Engineer: The target is the periplasmic divalent cation tolerance protein of Myceligenerans xiligouense: MEGRADPGLVQVTSMFDDEAAALELAEGAVQARLAASAQVEGPITSVYRLEGEIHREREWRLVLKTRPALVDHLVLHVRALHTCDVPEIIVTPIVGAGIEYAAWATGGHDEPTRRTARSPGALS

The starting binder is a nanobody: QVQLQESGGGLVQPGGSLRLSCAASGSISKDYLMGWYRQAPGKQREPVAISITETNLLYAEPVKGRFTISRDNAQNKVYLQMNSLKPEDTAVYYCWLYDHDKDRESWGQGTQVTVSS

Here is the predicted structure of the unmutated complex.
């Protein structure tokens, strides 16, 4: 089961009603080295019950990958930019990842070999 | 191995102030986070304030505007100025350090803060 060993990573997700806010937080978390990577996906339709009513809202999902030791700080960072009193912030274990990706995400963020394997122009 | 030592805890009346101090010794890379956690009786340990850099600071919502974190990188010290203390701030406060280069956390032994009449 090599390549599926505990990668030392977790996923943190949160939902935003504004794409620019999600992007700002994604960039800030990566710049502060609180997350190895961030993705903003959307728009998506969120459906939920609030005060007895079914709501349908357009939202953006922020997805962050980080070390377990940094989760609390990453959550503080996310909460600082949220406007609601009880934001959705979920921490999910990552039970496996490719060995090279996990190595990059846990300690080699600036290692050129992993980043240079991406398509030309993606990062420069 | 990094060793952390807190000081400055004690008993204080509501509305009062305390200043916590934490000194780090041992082998530390130049790229690290420092901060404060707290644990109240019967609750999980929670982050209070984190210094990413001397100017990039994060605070838990219950303490924003009342607590101020600062750090002295030359001496590897971090401080927590706690103003307008409330009984709900009663907890053991722990100094915390994360070394990015070594991917290692370090914890102090804690200092008690008690806010009561």
């Amino acid at each position: 089961m090599e390549g599926r060993a505990d990668p030392g990573l977790v996923q943190v997700t949160s939902m935003f009603d504004d794409e620019a806010a999600a992007l700002e937080l994604a960039e800030g978390a990566v710049q502060a080295r609180l997350a190895a990577s961030a993705q903003v996906e959307g728009p998506i339709t969120s459906v939920y019950r609030l005060e007895g009513e079914i709501h349908r809202e357009r939202e953006w999902r922020l997805v962050l990958k980080t070390r377990p030791a940094l989760v609390d700080h990453l959550v503080l960072h996310v909460r600082a930019l949220h406007t609601c009193d009880v934001p959705e912030i979920i921490v999910t274990p990552i039970v496996g990842a490719g060995i090279e990706y996990a190595a990059w995400a846990t300690g080699g963020h600036d290692e050129p070999t992993r980043r240079t394997a991406r398509s030309p122009g993606a990062l420069s | 191995q990094v060793q952390l030592q807190e000081s400055g805890g004690g008993l204080v009346q509501p509305g009062g102030s305390l200043r916590l101090s934490c000194a780090a010794s041992g082998s530390i890379s130049k790229d690290y986070l420092m901060g404060w956690y707290r644990q109240a009786p019967g609750k999980q340990r929670e982050p209070v304030a984190i210094s990413i850099t001397e100017t990039n600071l994060l605070y838990a919502e219950p303490v924003k505007g009342r607590f101020t974190i600062s750090r002295d990188n030359a001496q590897n010290k971090v401080y927590l100025q706690m103003n307008s203390l409330k009984p709900e701030d009663t907890a053991v406060y722990y100094c915390w350090l994360y070394d990015h280069d070594k991917d290692r956390e370090s914890w102090g032994q804690g200092t008690q803060v008690t806010v009561s009449s």

Where does it sit?

Analyst: Against the target's helical residues A32, A69, L70, D72, H73, L76 and H77, and its loop residues R33, L34 and R67. Numbering runs sequentially along each chain, with no antibody scheme. All structures and binding effects are computed, not measured, and may be mistaken.

Engineer: Binder Y59 in CDR2 grazes target L76, while in CDR3, H100 rests on target R33 and E105 brushes A69. Should Y59W+H100W+E105Y be considered a downgrade from the start?

Analyst: Yes, a predicted downgrade. The variant has no reliable placement, so contacts cannot explain it. The larger aromatic rings may be hard to accommodate.

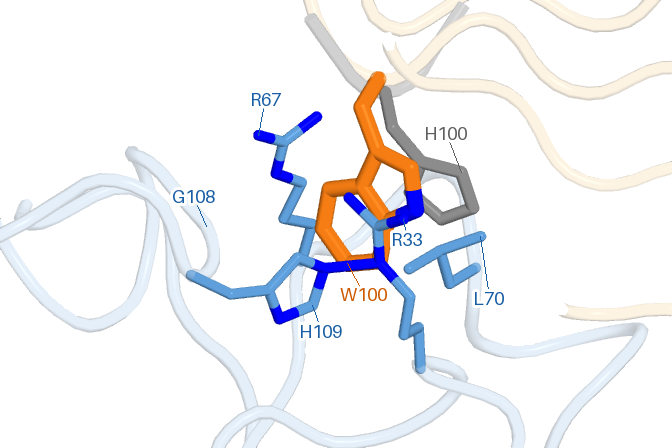
H100W near target R33, R67 and L70, with the old side chain gray, the new one orange and target residues blue. These views use one predicted model apiece and draw its polar contacts as dashes; the description keeps to bonds found in a majority of the models.

Engineer: Binder L58 in CDR2 lies against target H77, and Y98 in CDR3 covers target A69 and L70. Is L58E+Y98N better, worse or a tie?

Analyst: Worse, by prediction, and its position is uncertain. Both substitutions trade hydrophobic surface for polar groups, which may weaken packing along the helix.

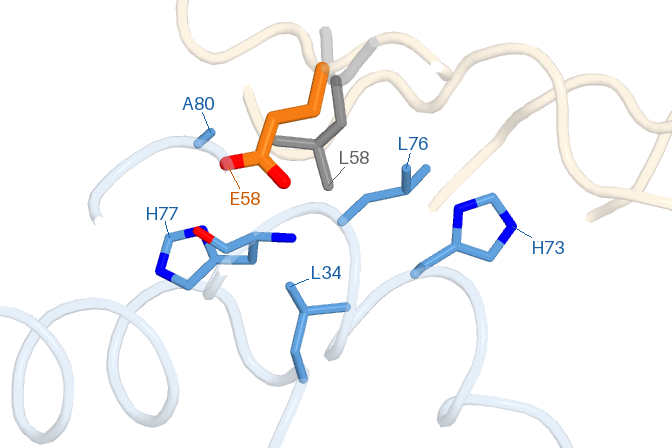
L58E beside target H73, L76 and H77.

Engineer: Y98H+D103I changes that same tyrosine and CDR3's D103, which forms a salt bridge with target R67. Is it worth synthesizing for tighter binding?

Analyst: No, it is predicted to bind far worse. No dependable structure emerges, but isoleucine cannot keep the salt bridge, and histidine may cover less of the helix.

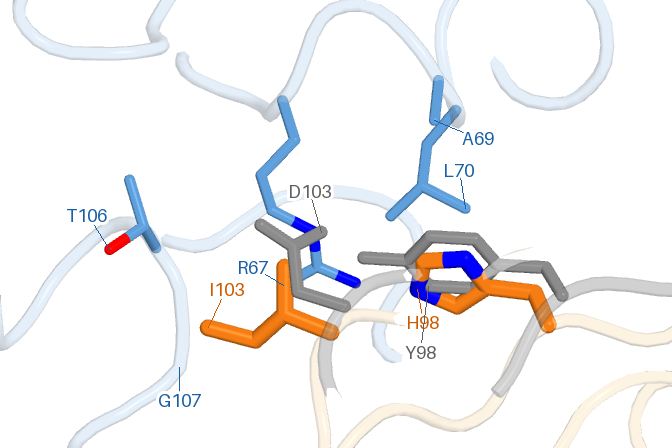
Y98H+D103I with target R67, A69 and L70.

Engineer: Binder L33 in CDR1 skims target L34 and L70, and binder H100 meets target R33. Is L33F+H100D a downgrade?

Analyst: No, essentially a lateral move in the predictions, so the start remains the running best. F33 lies against target R33, L34 and L70, and D100 adds a salt bridge to R33. The cost of stripping water from aspartate may offset those gains.

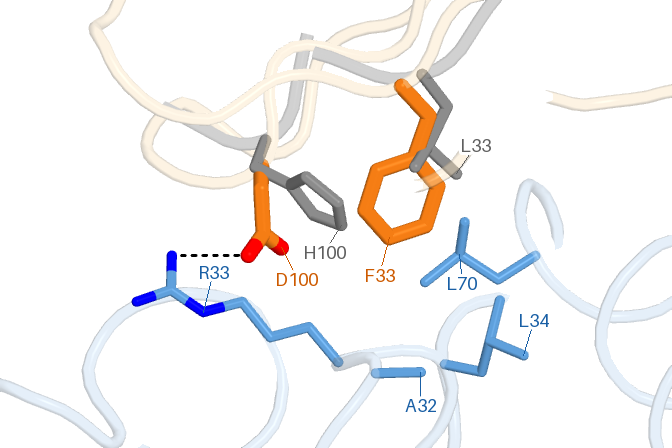
L33F+H100D among target R33, L34 and L70.

Engineer: How would you tag L58Y+Y59D+E105K? The old leucine contacts target H77, while the tyrosine and glutamate only just reach L76 and A69.

Analyst: Far worse, as computed. The binding geometry is unresolved, and no single substitution can be blamed.

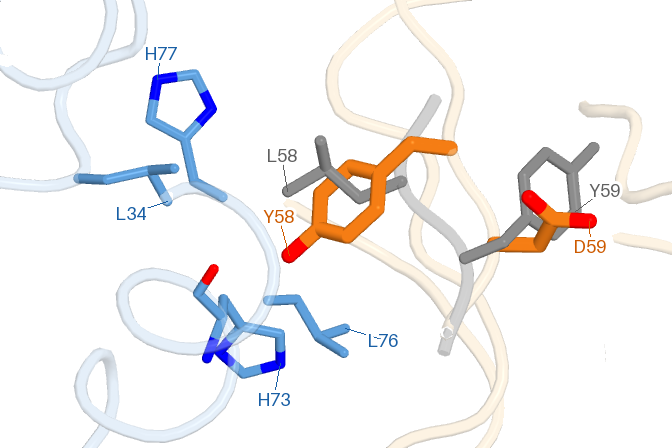
L58Y+Y59D laid onto the earlier design's pose, near target L76 and H77.

Engineer: In CDR3, W96 leans on target H73 and H100 on target R33. Is W96Q+H100L worth making?

Analyst: Yes, likely worth it: predicted binding is far better, and it becomes the running best. Q96 only grazes target H73, and L100 keeps the contact with R33. Binder Y37 loses its hydrogen bond and packing with H73, while binder L33 settles against that histidine. Binder I50 reaches target L76, and binder D101 gains a salt bridge to R33. Removing the bulky tryptophan may let the interface reseat, though the substitutions cannot be credited separately.

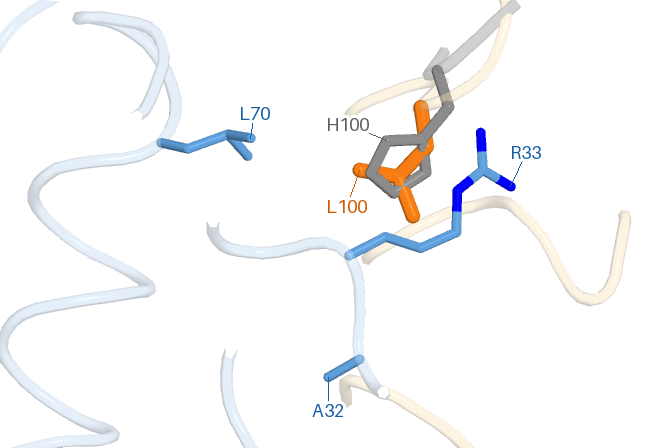
H100L beside target A32, R33 and L70.

Engineer: In CDR2, I50 now touches target H73 and L76, and N56 has no steady partner. Binder L100 rests on target R33. Is I50S+N56R+L100N a downgrade from the new running best?

Analyst: No, a predicted lateral move, and it is not carried forward. S50 hydrogen-bonds to target H73 but leaves L76, R56 bonds to target H77 and the G28 backbone, and N100 stays against R33. Polar contacts may roughly repay the lost hydrophobic packing.

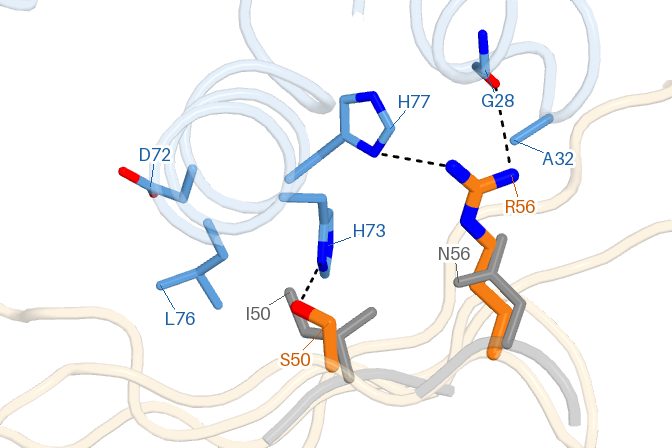
I50S+N56R with target G28, H73, L76 and H77.

Engineer: Binder L33 and I50 both touch target H73, I50 also meets L76, and binder N56 is free. Better, worse or tie for L33Y+I50E+N56V?

Analyst: Far worse, by prediction. Y33 hydrogen-bonds to the target's A32 backbone and E50 to H73, while V56 stays free. Binder L58 gains target A80, but framework residues Y37 and P47 lose their packing against target D72. A larger ring, or a new carboxylate near that aspartate, may displace the framework.

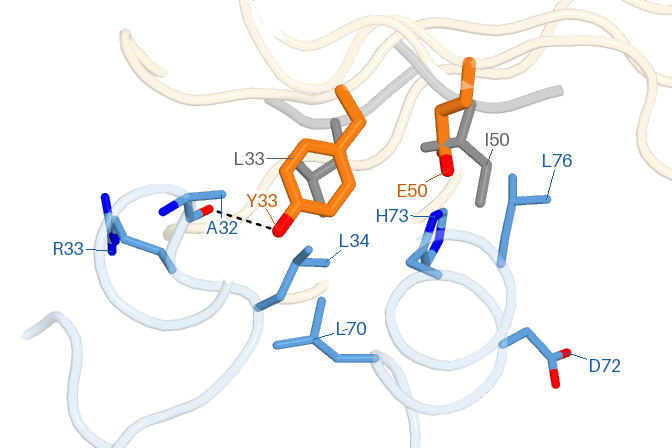
L33Y+I50E with target A32, D72 and H73.

Engineer: Binder D31 in CDR1 pairs with target R33, binder D103 pairs with R67, and binder L58 spans L76 and H77. Does D31Y+L58H+D103E merit synthesis?

Analyst: No, it is expected to bind worse. H58 adds target A80 and a hydrogen bond to H77. E103 keeps the salt bridge and bonds to the target's G107 backbone, but Y31 hardly reaches R33. Losing that charge pair is one plausible cost.

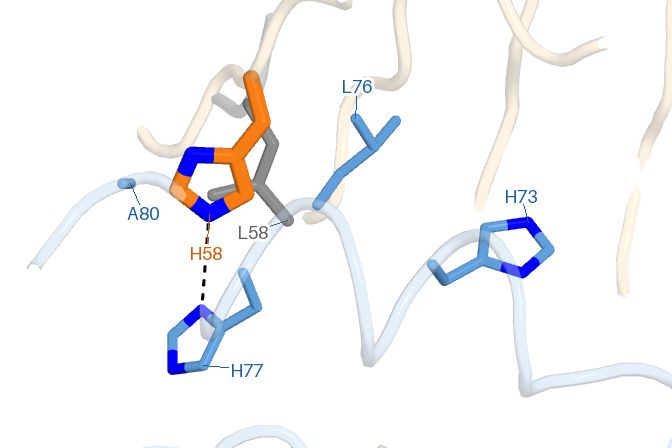
L58H beside target L76, H77 and A80.

Engineer: In CDR2, I52 sits against target A32 and L34, and L58 against L76 and H77. Should I count I52Q+L58I as a downgrade?

Analyst: Yes, a large predicted downgrade. Q52 abandons the nonpolar patch to hydrogen-bond with target H77, I58 exchanges H77 for A80, and binder P47 comes off target D72. Glutamine probably suits that patch poorly, although the branching at 58 may also matter.

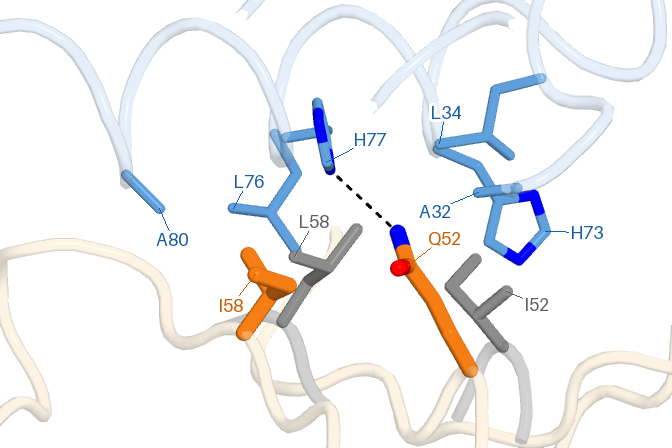
I52Q+L58I with target A32, L34, H77 and A80.

Engineer: What tag goes on L33S+L58N, which replaces the binder leucine on target H73 and the one across L76 and H77?

Analyst: A predicted tie, so the running best stands. S33 hydrogen-bonds to H73, and N58 retains only L76. Histidine accepts polar as well as nonpolar partners, which may explain the tolerance.

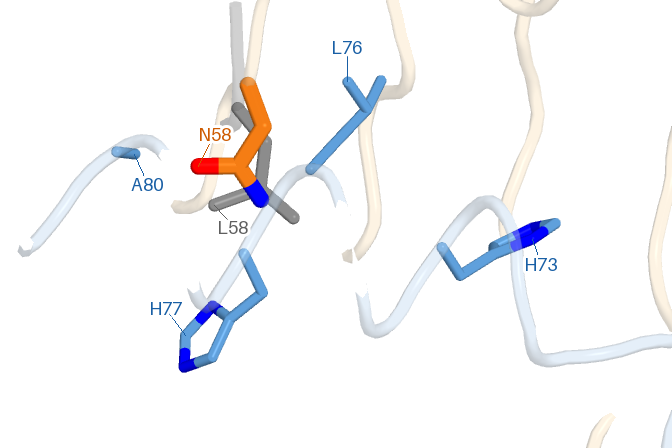
L58N near target L76 and H77.

Engineer: L58I+D103E alters the binder's contact with target L76 and H77 and its salt bridge to R67. Is it worth making for tighter binding?

Analyst: No, modelled binding is worse. Those contacts all survive, and I58 adds target A80, so they do not explain the decline. Side-chain shape or length may matter even where chemistry is conserved.

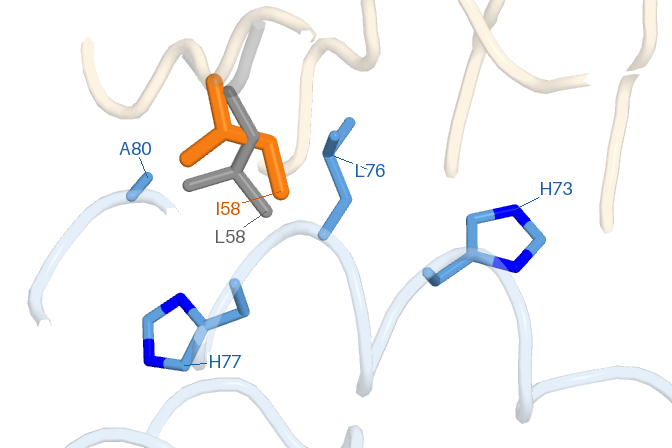
L58I beside target L76, H77 and A80.

Engineer: Binder L33 touches target H73, while R104 and E105 in CDR3 have no lasting contacts. Is L33I+R104E+E105V a downgrade?

Analyst: No, a predicted upgrade, and the new running best. I33 stays on H73, E104 remains unpaired, and V105 brushes target A69. So little changes that the cause is unclear, though subtler packing or a shift in CDR3's preferred shape could contribute.

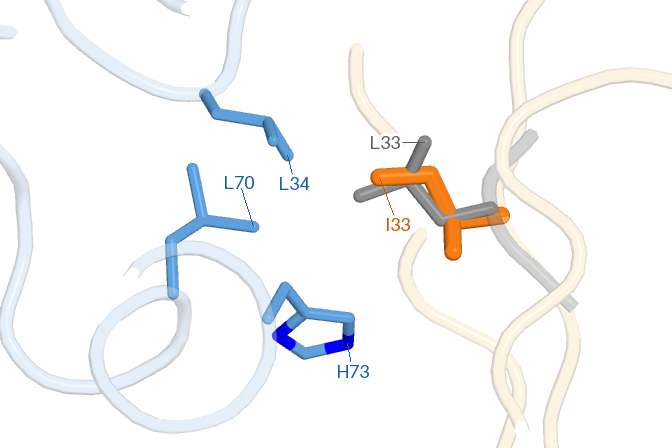
L33I with target L34, L70 and H73.

Engineer: Binder I33 meets target H73, binder Y98 covers A69 and L70, and binder D103 pairs with R67. Is I33L+Y98S+D103T better, worse or tied?

Analyst: Far worse in the predictions, with no trustworthy placement. Serine lacks the ring and threonine the charge. The earlier joint change at 98 and 103 fares similarly, suggesting that one or both anchor CDR3.

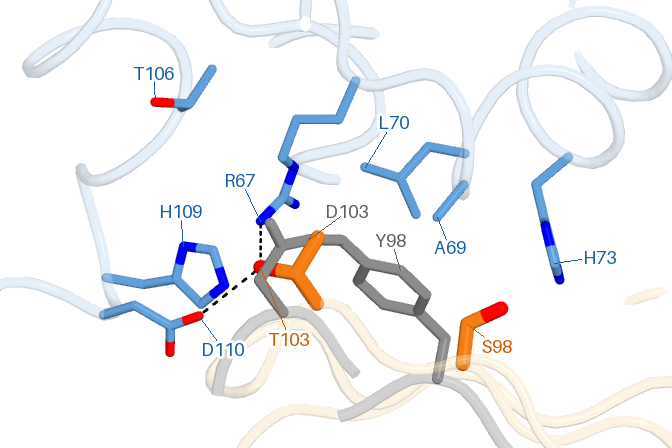
Y98S+D103T near target R67, A69 and L70.

Engineer: I33L+L100H restores the starting residues where the binder touches target H73 and R33. Is it worth synthesizing?

Analyst: No, weaker binding is predicted. Both contacts persist, and binder I52 and V105 settle against target A32 and A69, but binder D101 loses its salt bridge to R33. That bridge first appears alongside L100, so histidine may disfavor it, although position 33 changes too.

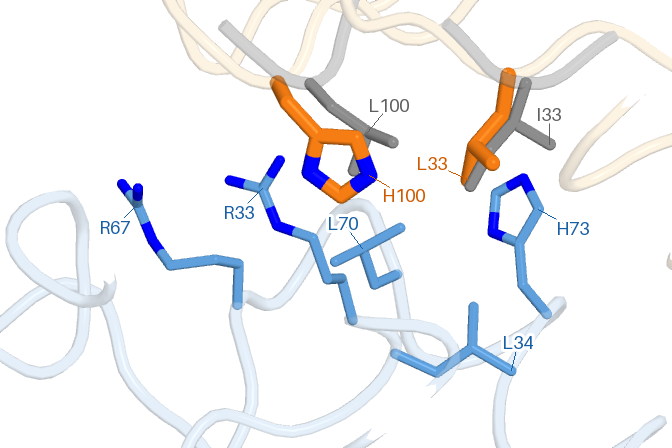
I33L+L100H with target R33, L70 and H73.

Engineer: Binder I50 rests on target H73, and binder Y59 skims L76. Is I50V+Y59D a step down?

Analyst: No, essentially a lateral move as computed, and it is not kept. V50 touches target H73 and L76, and D59 still only skims L76. Valine probably preserves enough packing, while position 59 seems peripheral here.

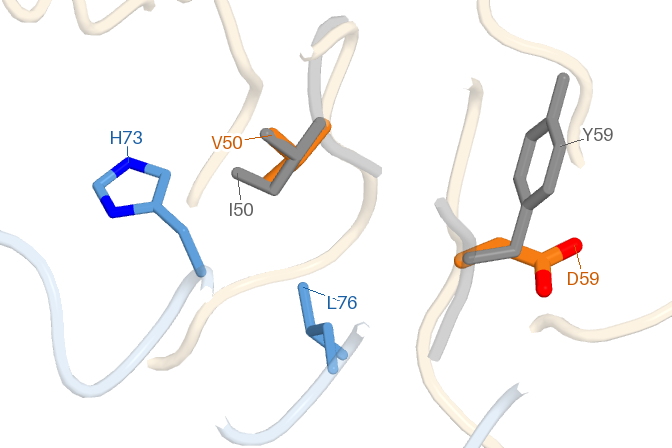
I50V+Y59D beside target H73 and L76.

Engineer: Which design is best overall?

Analyst: The one carrying L33I+W96Q+H100L+R104E+E105V: QVQLQESGGGLVQPGGSLRLSCAASGSISKDYIMGWYRQAPGKQREPVAISITETNLLYAEPVKGRFTISRDNAQNKVYLQMNSLKPEDTAVYYCQLYDLDKDEVSWGQGTQVTVSS

It is predicted to bind far better than the start, with moderate confidence in its interface.

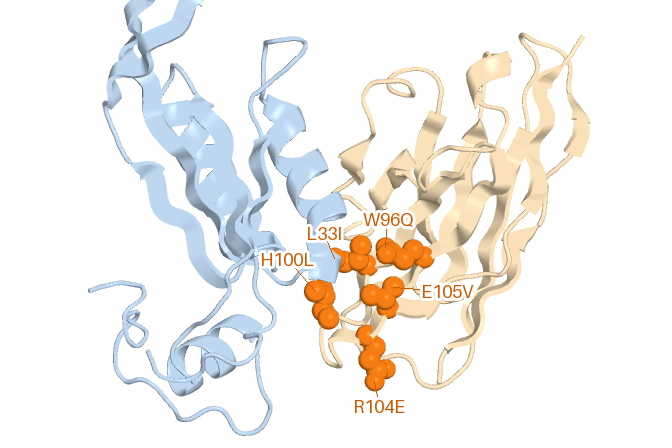
The final complex, with the target pale blue, the binder pale orange and side chains that differ from the start as orange spheres.

Engineer: What does this target want from a binder?

Analyst: The predictions favor acidic partners for its arginines: binder D31 and D101 at target R33, and binder D103 at R67. They favor aromatic or aliphatic cover for its nonpolar patches, with binder Y98 over target A69 and L70, I52 on target L34, and L58 across target L76 and H77. Framework Y37 and P47 hold target D72.

Around target H73, modest side chains fit: binder I33, I50 and Q96, which hydrogen-bonds to it in the final model. Glutamine at 96 together with leucine at 100 gives the largest predicted gain.

Binder positions 33, 50 and 58 tolerate some small polar residues in combination. The predictions disfavor variants that replace Y98, D103, D31 or I52, or loosen the framework from target D72, although each includes other substitutions. Extra hydrogen bonds alone are no reason to expect tighter binding.